Mutating a minibinder against a peptidase

Target peptidase sequence: MLSEHFSESEMSCHHCGQLPAGGISGVLLDGLERLRTIVGKPIYVTNAYRCPEHNAAVGGVSNSQHVHGTAADIYVDGMGVWELANICKQIFDGVGEYYGQEFVHVDMRDNGNSTGVYLWDDQE

Starting minibinder sequence: SQRRLERMFKRMVRILKFWGVESEITKELEKALKEGKPSRELFRKAKEYFRKNPYLWADFVSSQQ

A model of the two together, with the target as the first chain:
């Protein structure tokens, strides 16, 4: 287990079966564990680390947070995207709301000196 | 809208090819894209296929960021 509730297997790339060279971001894992405590039920991860080849295949941007091991795509049973994302905005540096696919992207991106949370949505 | 369906079909074909799935559904999606005739019926059929294949479904339900 990388943390109390998150395993190497679920955070590893589905294509290559590995974690990134520097491992999964500890800041990301701390954020996911904090989220787990707040929601009080399992967080399902569809994608975390994506190796460059896998990332390209799913149409990911070349500098994707997934390629750096700093991102996870998540959902919680019985919790809608809007509700989950509102909690995630308090924890993570990047939050993507995917209403059509019913998941939330979270990451610990470096926002520099700009706003605290980089937020976007996809209504499709 | 047709634009939204084309985007979803392109994403599905990309995922299918990555996993080496050269199925009838792959061919149907590619044909619809080539002819500019994506349909919601074909989209539902393709999603059903993806749901039965855990890695296909996980990649479809994932961020590009």
């Amino acid at each position: 287990m990388l943390s109390e509730h998150f395993s190497e297997s679920e955070m590893s790339c589905h294509h290559c079966g590995q974690l990134p060279a520097g491992g999964i971001s500890g800041v990301l894992l701390d954020g996911l564990e904090r989220l787990r405590t707040i929601v009080g039920k399992p967080i399902y991860v569809t994608n975390a680390y994506r190796c460059p080849e896998h990332n390209a295949a799913v149409g990911g941007v070349s500098n994707s947070q997934h390629v750096h091991g700093t991102a996870a795509d998540i959902y919680v049973d019985g919790m809608g995207v809007w509700e989950l994302a509102n909690i995630c905005k308090q924890i993570f540096d990047g939050v993507g709301e995917y209403y059509g696919q019913e998941f939330v992207h979270v990451d610990m991106r470096d926002n520099g000196n700009s706003t605290g949370v980089y937020l976007w949505d996809d209504q499709e | 809208s047709q634009r939204r369906l084309e985007r979803m079909f392109k994403r599905m074909v990309r995922i299918l090819k990555f996993w080496g799935v050269e199925s009838e559904i792959t061919k149907e999606l590619e044909k619809a894209l080539k002819e500019g005739k994506p349909s919601r019926e074909l989209f539902r059929k393709a999603k059903e296929y993806f749901r039965k294949n855990p890695y296909l479904w996980a990649d479809f339900v994932s961020s590009q960021q």

All structures here were modelled, and the effects on binding were estimated from those models without being tested at the bench.

1. When introduced into the starting binder, F18E was predicted to impair binding. Phe18, on binder helix 1, had rested against target His15, His54 and Ala57. The glutamate variant could not be placed reliably, so its contacts were unknown, but a charged carboxylate was probably a poor substitute for a broad aromatic face on that patch. The starting sequence remained the baseline.

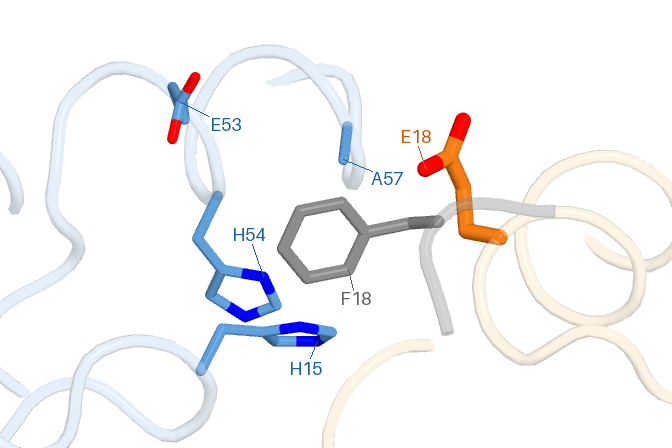
F18E beside target His15, Glu53, His54 and Ala57, with the old side chain in gray, the new one in orange and target residues in blue. Here and below, any dashes link polar atoms that lie close in one sampled model; the discussion ignores those that don't recur across predictions.

2. S63L/Q65L was a probable large impairment. In the binder's C-terminal tail, Ser63 had hydrogen bonded to target Tyr98 and His105, and through its backbone to Arg50 and Asp73. Binder Gln65 had lain against target Trp120, its backbone bonding to target Ser64 and Gln65. No trustworthy complex emerged for the variant. Leucine has no hydroxyl and might have crowded the serine's site, although the two mutations could not be judged separately.

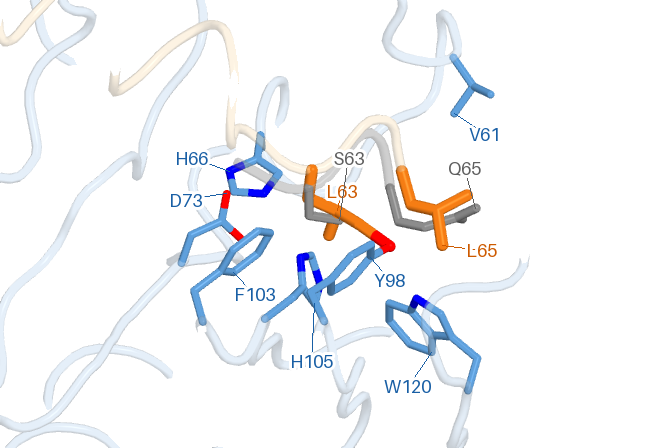
S63L/Q65L among target residues including Asp73, Tyr98, His105 and Trp120.

3. The binder bearing R14M/S63N was predicted to underperform the baseline, and its position on the target was uncertain. Arg14 on binder helix 1 had contacted target Ala57 and Gly59; methionine kept a long side chain there but removed the charge. In the tail, asparagine put a larger amide where serine had bonded to target Tyr98 and His105. From this trial alone, either could have been responsible.

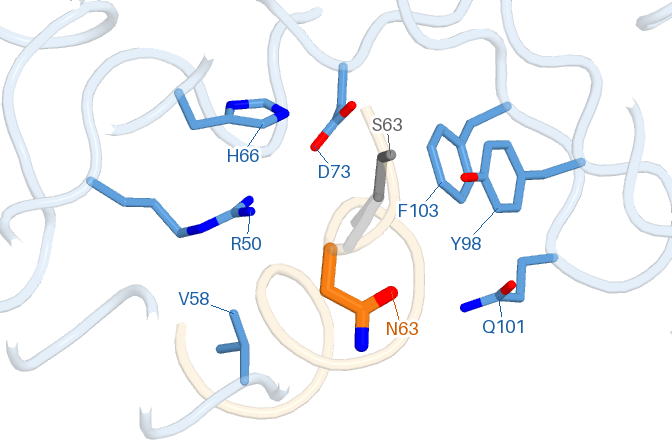
S63N, with the variant laid onto the earlier design's pose, near target Arg50, Asp73, Tyr98 and Phe103.

4. Introduced on its own, S63N was also expected to weaken binding, again without a dependable bound structure. Being polar was apparently not enough at this binder position. The likely explanation was that the space between target Tyr98, Phe103 and His105 suited the short reach of a serine hydroxyl better than an amide.

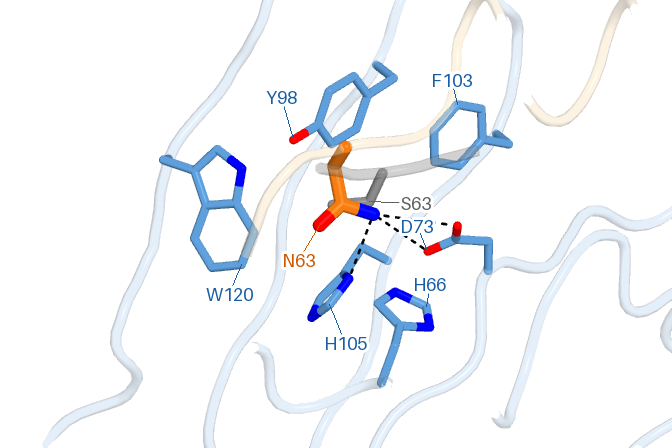
S63N with target His66, Asp73, Tyr98, Phe103, His105 and Trp120.

5. S62F/Q64V came out as a probable major setback. In the binder's tail, Ser62 had sat against target Asn47, while Gln64 had touched target Gly59 and paired backbone to backbone with target Val61. The variant's contacts could not be established. A bulky ring and a beta-branched residue on either side of binder Ser63 may have kept the tail from settling into place.

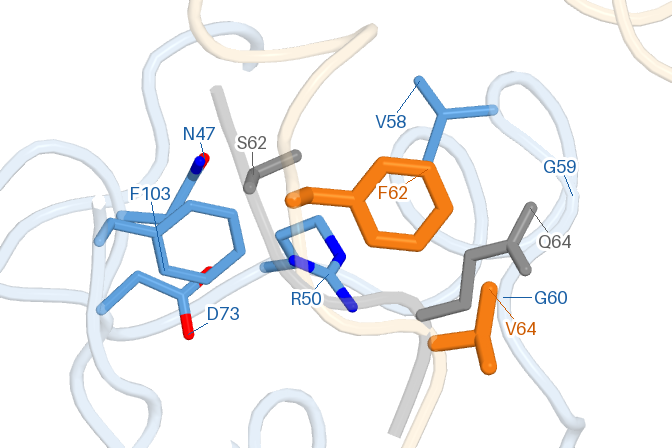
S62F/Q64V near target Asn47, Arg50, Val58, Gly59 and Gly60.

6. With R11Q/I15F, the binder fell far short of the baseline in the prediction. Both positions were on binder helix 1, where Arg11 had hydrogen bonded to the backbone of target Val58 and Ile15 had only grazed target Ala57. Glutamine might have been too short for that bond, or phenylalanine too large for the gap, but there was no convincing model to check either idea against.

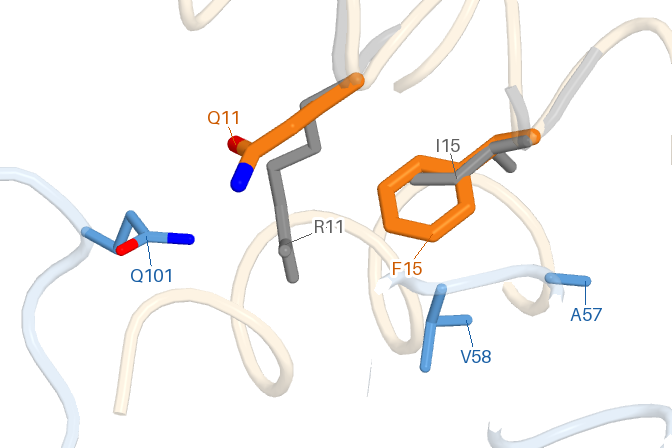
R11Q/I15F, with the variant superimposed on the earlier design's pose, beside target Ala57, Val58 and Gln101.

7. Putting A58D into the binder improved its predicted binding. Ala58, on binder helix 4, had contacted target Thr46 and made a backbone hydrogen bond to target Asn47. Aspartate kept both and also reached target His14, a plausible polar partner for a carboxylate, though the model showed only packing between them. Elsewhere, binder Gln64 gained a hydrogen bond to the backbone of target Gly59. A58D was carried forward.

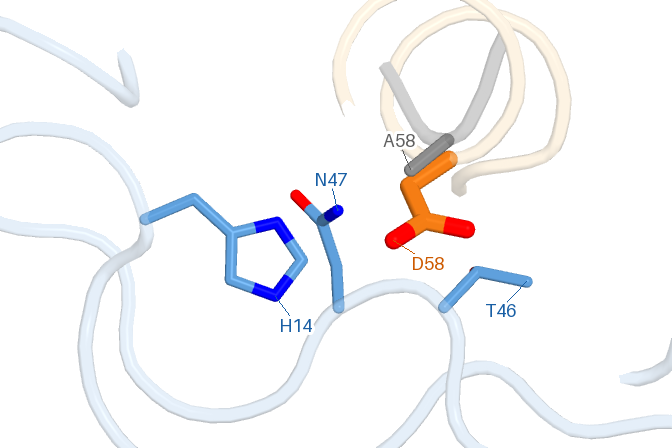
A58D next to target His14, Thr46 and Asn47.

8. W19Y/Q64P was a probable improvement. On binder helix 1, Trp19 had leaned on target His14 and His15, whereas tyrosine only brushed His14 and His54. In the tail, Pro64 gave up glutamine's contacts with target Gly59 and Gly60, kept the backbone bond with target Val61, and settled against target Tyr98. Binder Arg4 also lost contact with target Glu124. Proline restricts backbone motion and may have helped hold the tail in its bound shape, but this trial could not divide the credit. Both mutations joined the baseline.

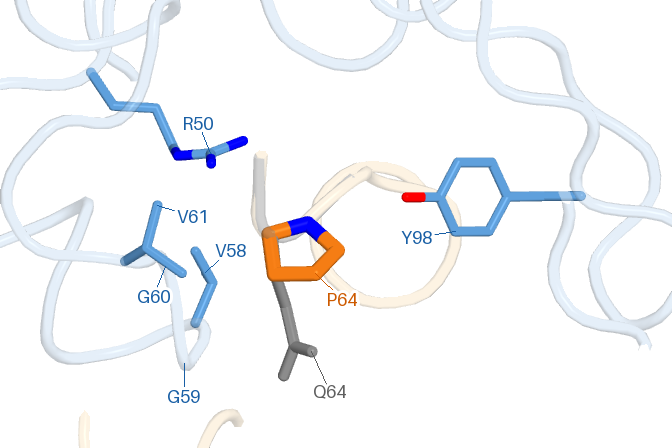
Q64P with target Arg50, Val58, Gly59, Gly60, Val61 and Tyr98.

9. The binder bearing F60V was computed to outperform the baseline. Phe60, on binder helix 4, had packed against target Gln101 and bonded to it through the backbone. Valine made only marginal contact there, and binder Asp58 no longer touched target His14. These losses did not explain the gain. F60V was kept.

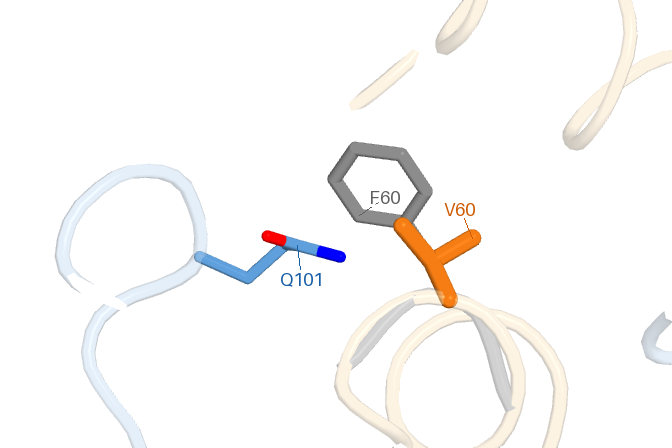
F60V beside target Gln101.

10. When introduced into this baseline, P64M was predicted to impair binding. Methionine preserved the tail's backbone bond with target Val61 but lay against target Gly59 and Gly60 instead of Tyr98, much as glutamine had. The binder's own Val61 also lost its backbone bond and packing with target Thr46. This supported the idea that proline helped organize the surrounding tail, and Pro64 stayed.

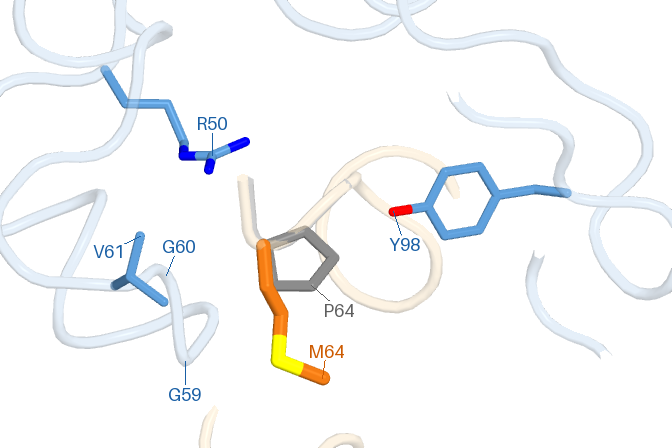
P64M near target Arg50, Gly59, Gly60, Val61 and Tyr98.

11. For R11K/S62F, the modelled result was a severe impairment, with no reliable placement on the target. Lysine retained the charge of binder Arg11 but lacked its reach and guanidinium group, which may have mattered for the bond to the target Val58 backbone. Phenylalanine again replaced the small binder Ser62 beside target Asn47. Crowding there was a reasonable suspicion, although both S62F variants carried another mutation.

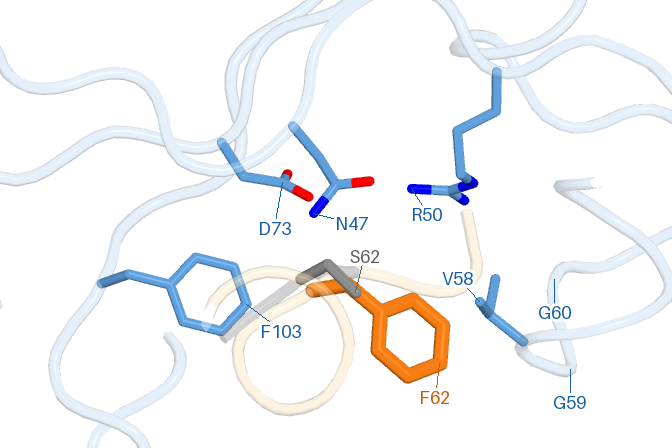
S62F among target residues including Asn47, Arg50, Asp73 and Phe103.

12. The Y55F/S62E binder was predicted to do far worse than the baseline. Y55F removed the hydroxyl from a binder helix 4 residue that had contacted target His14, and S62E put a longer, charged side chain in the tail next to target Asn47. The complex was too uncertain to read. Every variant that enlarged Ser62 had now fared badly, consistent with limited room there, though none isolated that position.

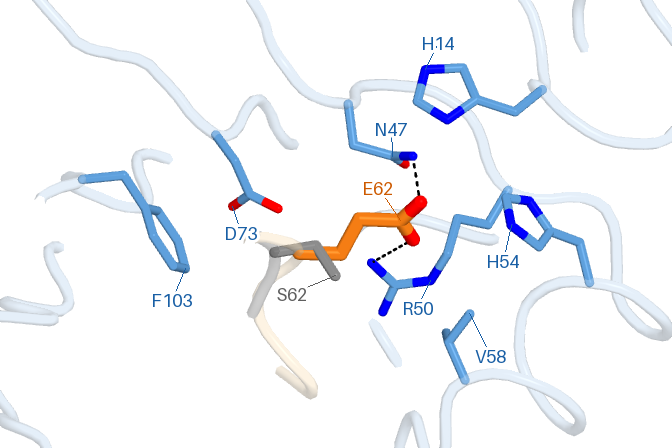
S62E near target His14, Asn47, Arg50, His54 and Asp73.

13. The reversion Y19W reduced the expected binding. In the current baseline model, binder Tyr19 had hydrogen bonded to target His54. Tryptophan traded that bond for packing against target His14 and His15. Binder Asp58 regained its His14 contact, but binder Asp59 lost its hydrogen bond to target Asn47. The polar bonds in this area seemed to be worth more than the added packing, and Tyr19 was retained.

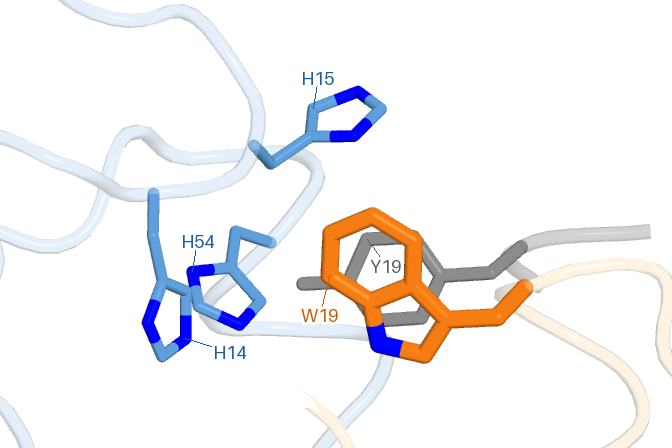
Y19W beside target His14, His15 and His54.

14. Y55I/V61N was a probable gain. On binder helix 4, isoleucine barely reached target His14, against which tyrosine had packed. In the tail, Asn61 kept the backbone bond to target Thr46 and the contact with target Phe103, while its other packing shifted from Thr46 to target Gln101. Binder Asp58 lost its backbone bond to target Asn47. An amide may have suited the polar Gln101, but the contacts gave no clear explanation. Both mutations were carried forward.

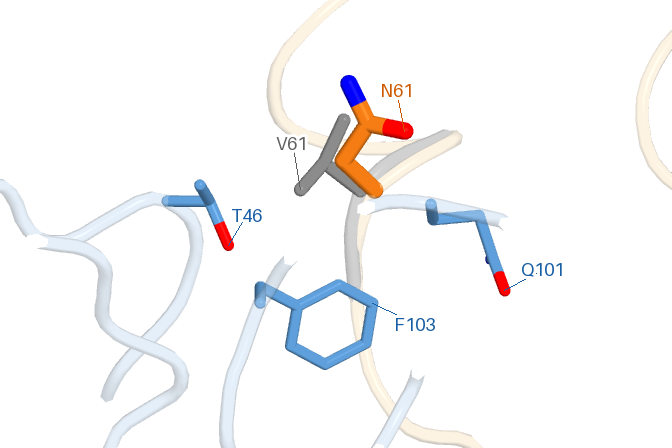
V61N with target Thr46, Gln101 and Phe103.

15. The binder bearing S63N in this newer background greatly underperformed the baseline in the calculation, and no credible bound arrangement was found. Binder Ser63 had still been making its original bonds to target Arg50, Asp73, Tyr98 and His105. The changes around it had apparently done nothing to make room for asparagine.

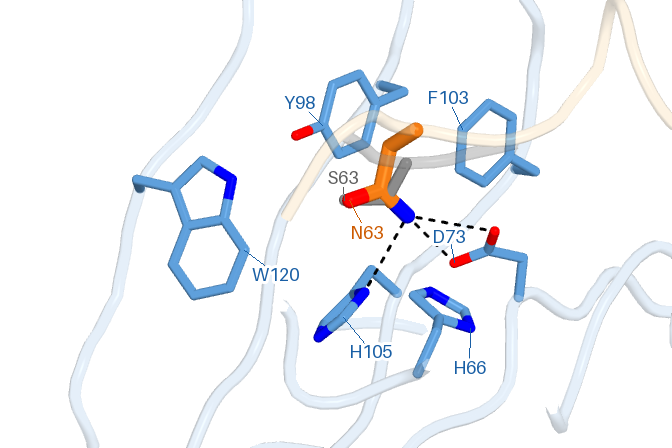
S63N shown with target Asp73, Tyr98, Phe103 and His105.

16. Introducing D59E/Q65E was predicted to impair binding sharply. On binder helix 4, Glu59 kept aspartate's hydrogen bonds to target His14, Asn47 and His54, but packed against His14 in place of Val58. Binder Glu65 kept the tail's contacts with target Ser64, Gln65 and Trp120. Binder Arg14 gained contact with target Val58 and Gly59, while binder Phe18 lost target Glu53. Such modest shifts did not account for so large a drop. Strain from the longer side chain at 59 or the cost of desolvating a new charge at 65 could have contributed.

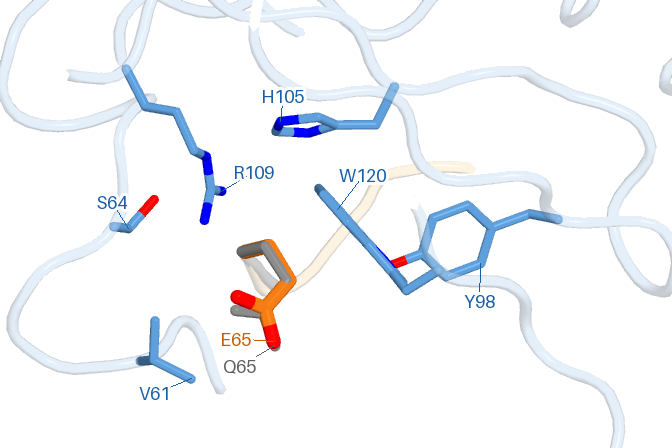
Q65E near target Ser64, Tyr98, His105, Arg109 and Trp120.

17. A46G was a probable wash. This position on binder helix 3 made no consistent contact with the target as either alanine or glycine. Glycine generally destabilizes helices, and binder Asn61 lost its contact with target Phe103, but the predicted binding hardly moved. The mutation was not kept.

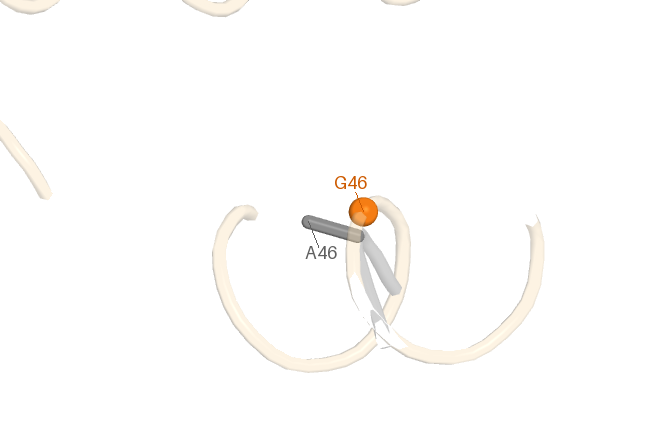
A46G, with no target residue close enough to be drawn.

The best design was the one from trial 14, which carried W19Y/Y55I/A58D/F60V/V61N/Q64P. It was predicted to bind far better than the starting sequence, and its interface was modelled with confidence.

Final sequence: SQRRLERMFKRMVRILKFYGVESEITKELEKALKEGKPSRELFRKAKEYFRKNPILWDDVNSSPQ

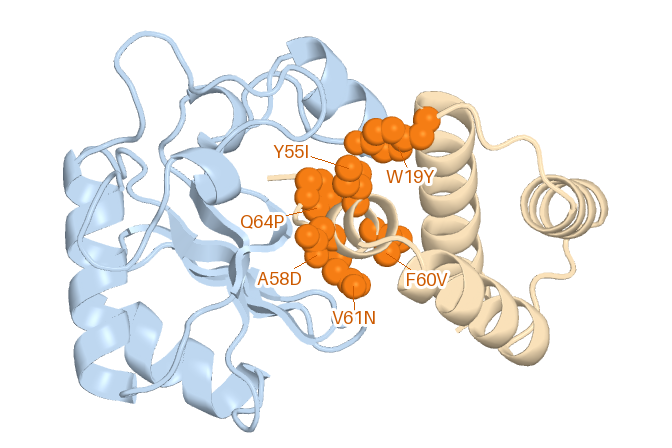
The whole final complex, with the target in pale blue, the binder in pale orange and the side chains that differ from the start as orange spheres.

Against this peptidase, the predictions favored a binder tail held by backbone hydrogen bonds, with serine at 63 bonding to target Tyr98 and His105. Even asparagine was unfavorable there. They also favored proline at 64, against target Tyr98, over a flexible methionine. Binder Ser62 beside target Asn47 and binder Gln65 against target Trp120 looked best left alone, although that evidence came only from paired mutations.

On binder helix 1, the predictions favored an aromatic Phe18 over glutamate against target His15, His54 and Ala57, and tyrosine over tryptophan at 19, though the tyrosine's bond to His54 did not appear in every model. Binder Arg11 appeared worth keeping for its bond to the target Val58 backbone, again on paired evidence. On and just after helix 4, the preferred binder residues were Asp58 beside target Thr46, Asp59 bonding to target His14, Asn47 and His54, valine rather than phenylalanine at 60 by target Gln101, and Asn61 in combination with Ile55. The main things to avoid were extra bulk at 62 or 63, a negative charge at 18, and glutamates at 59 and 65 together.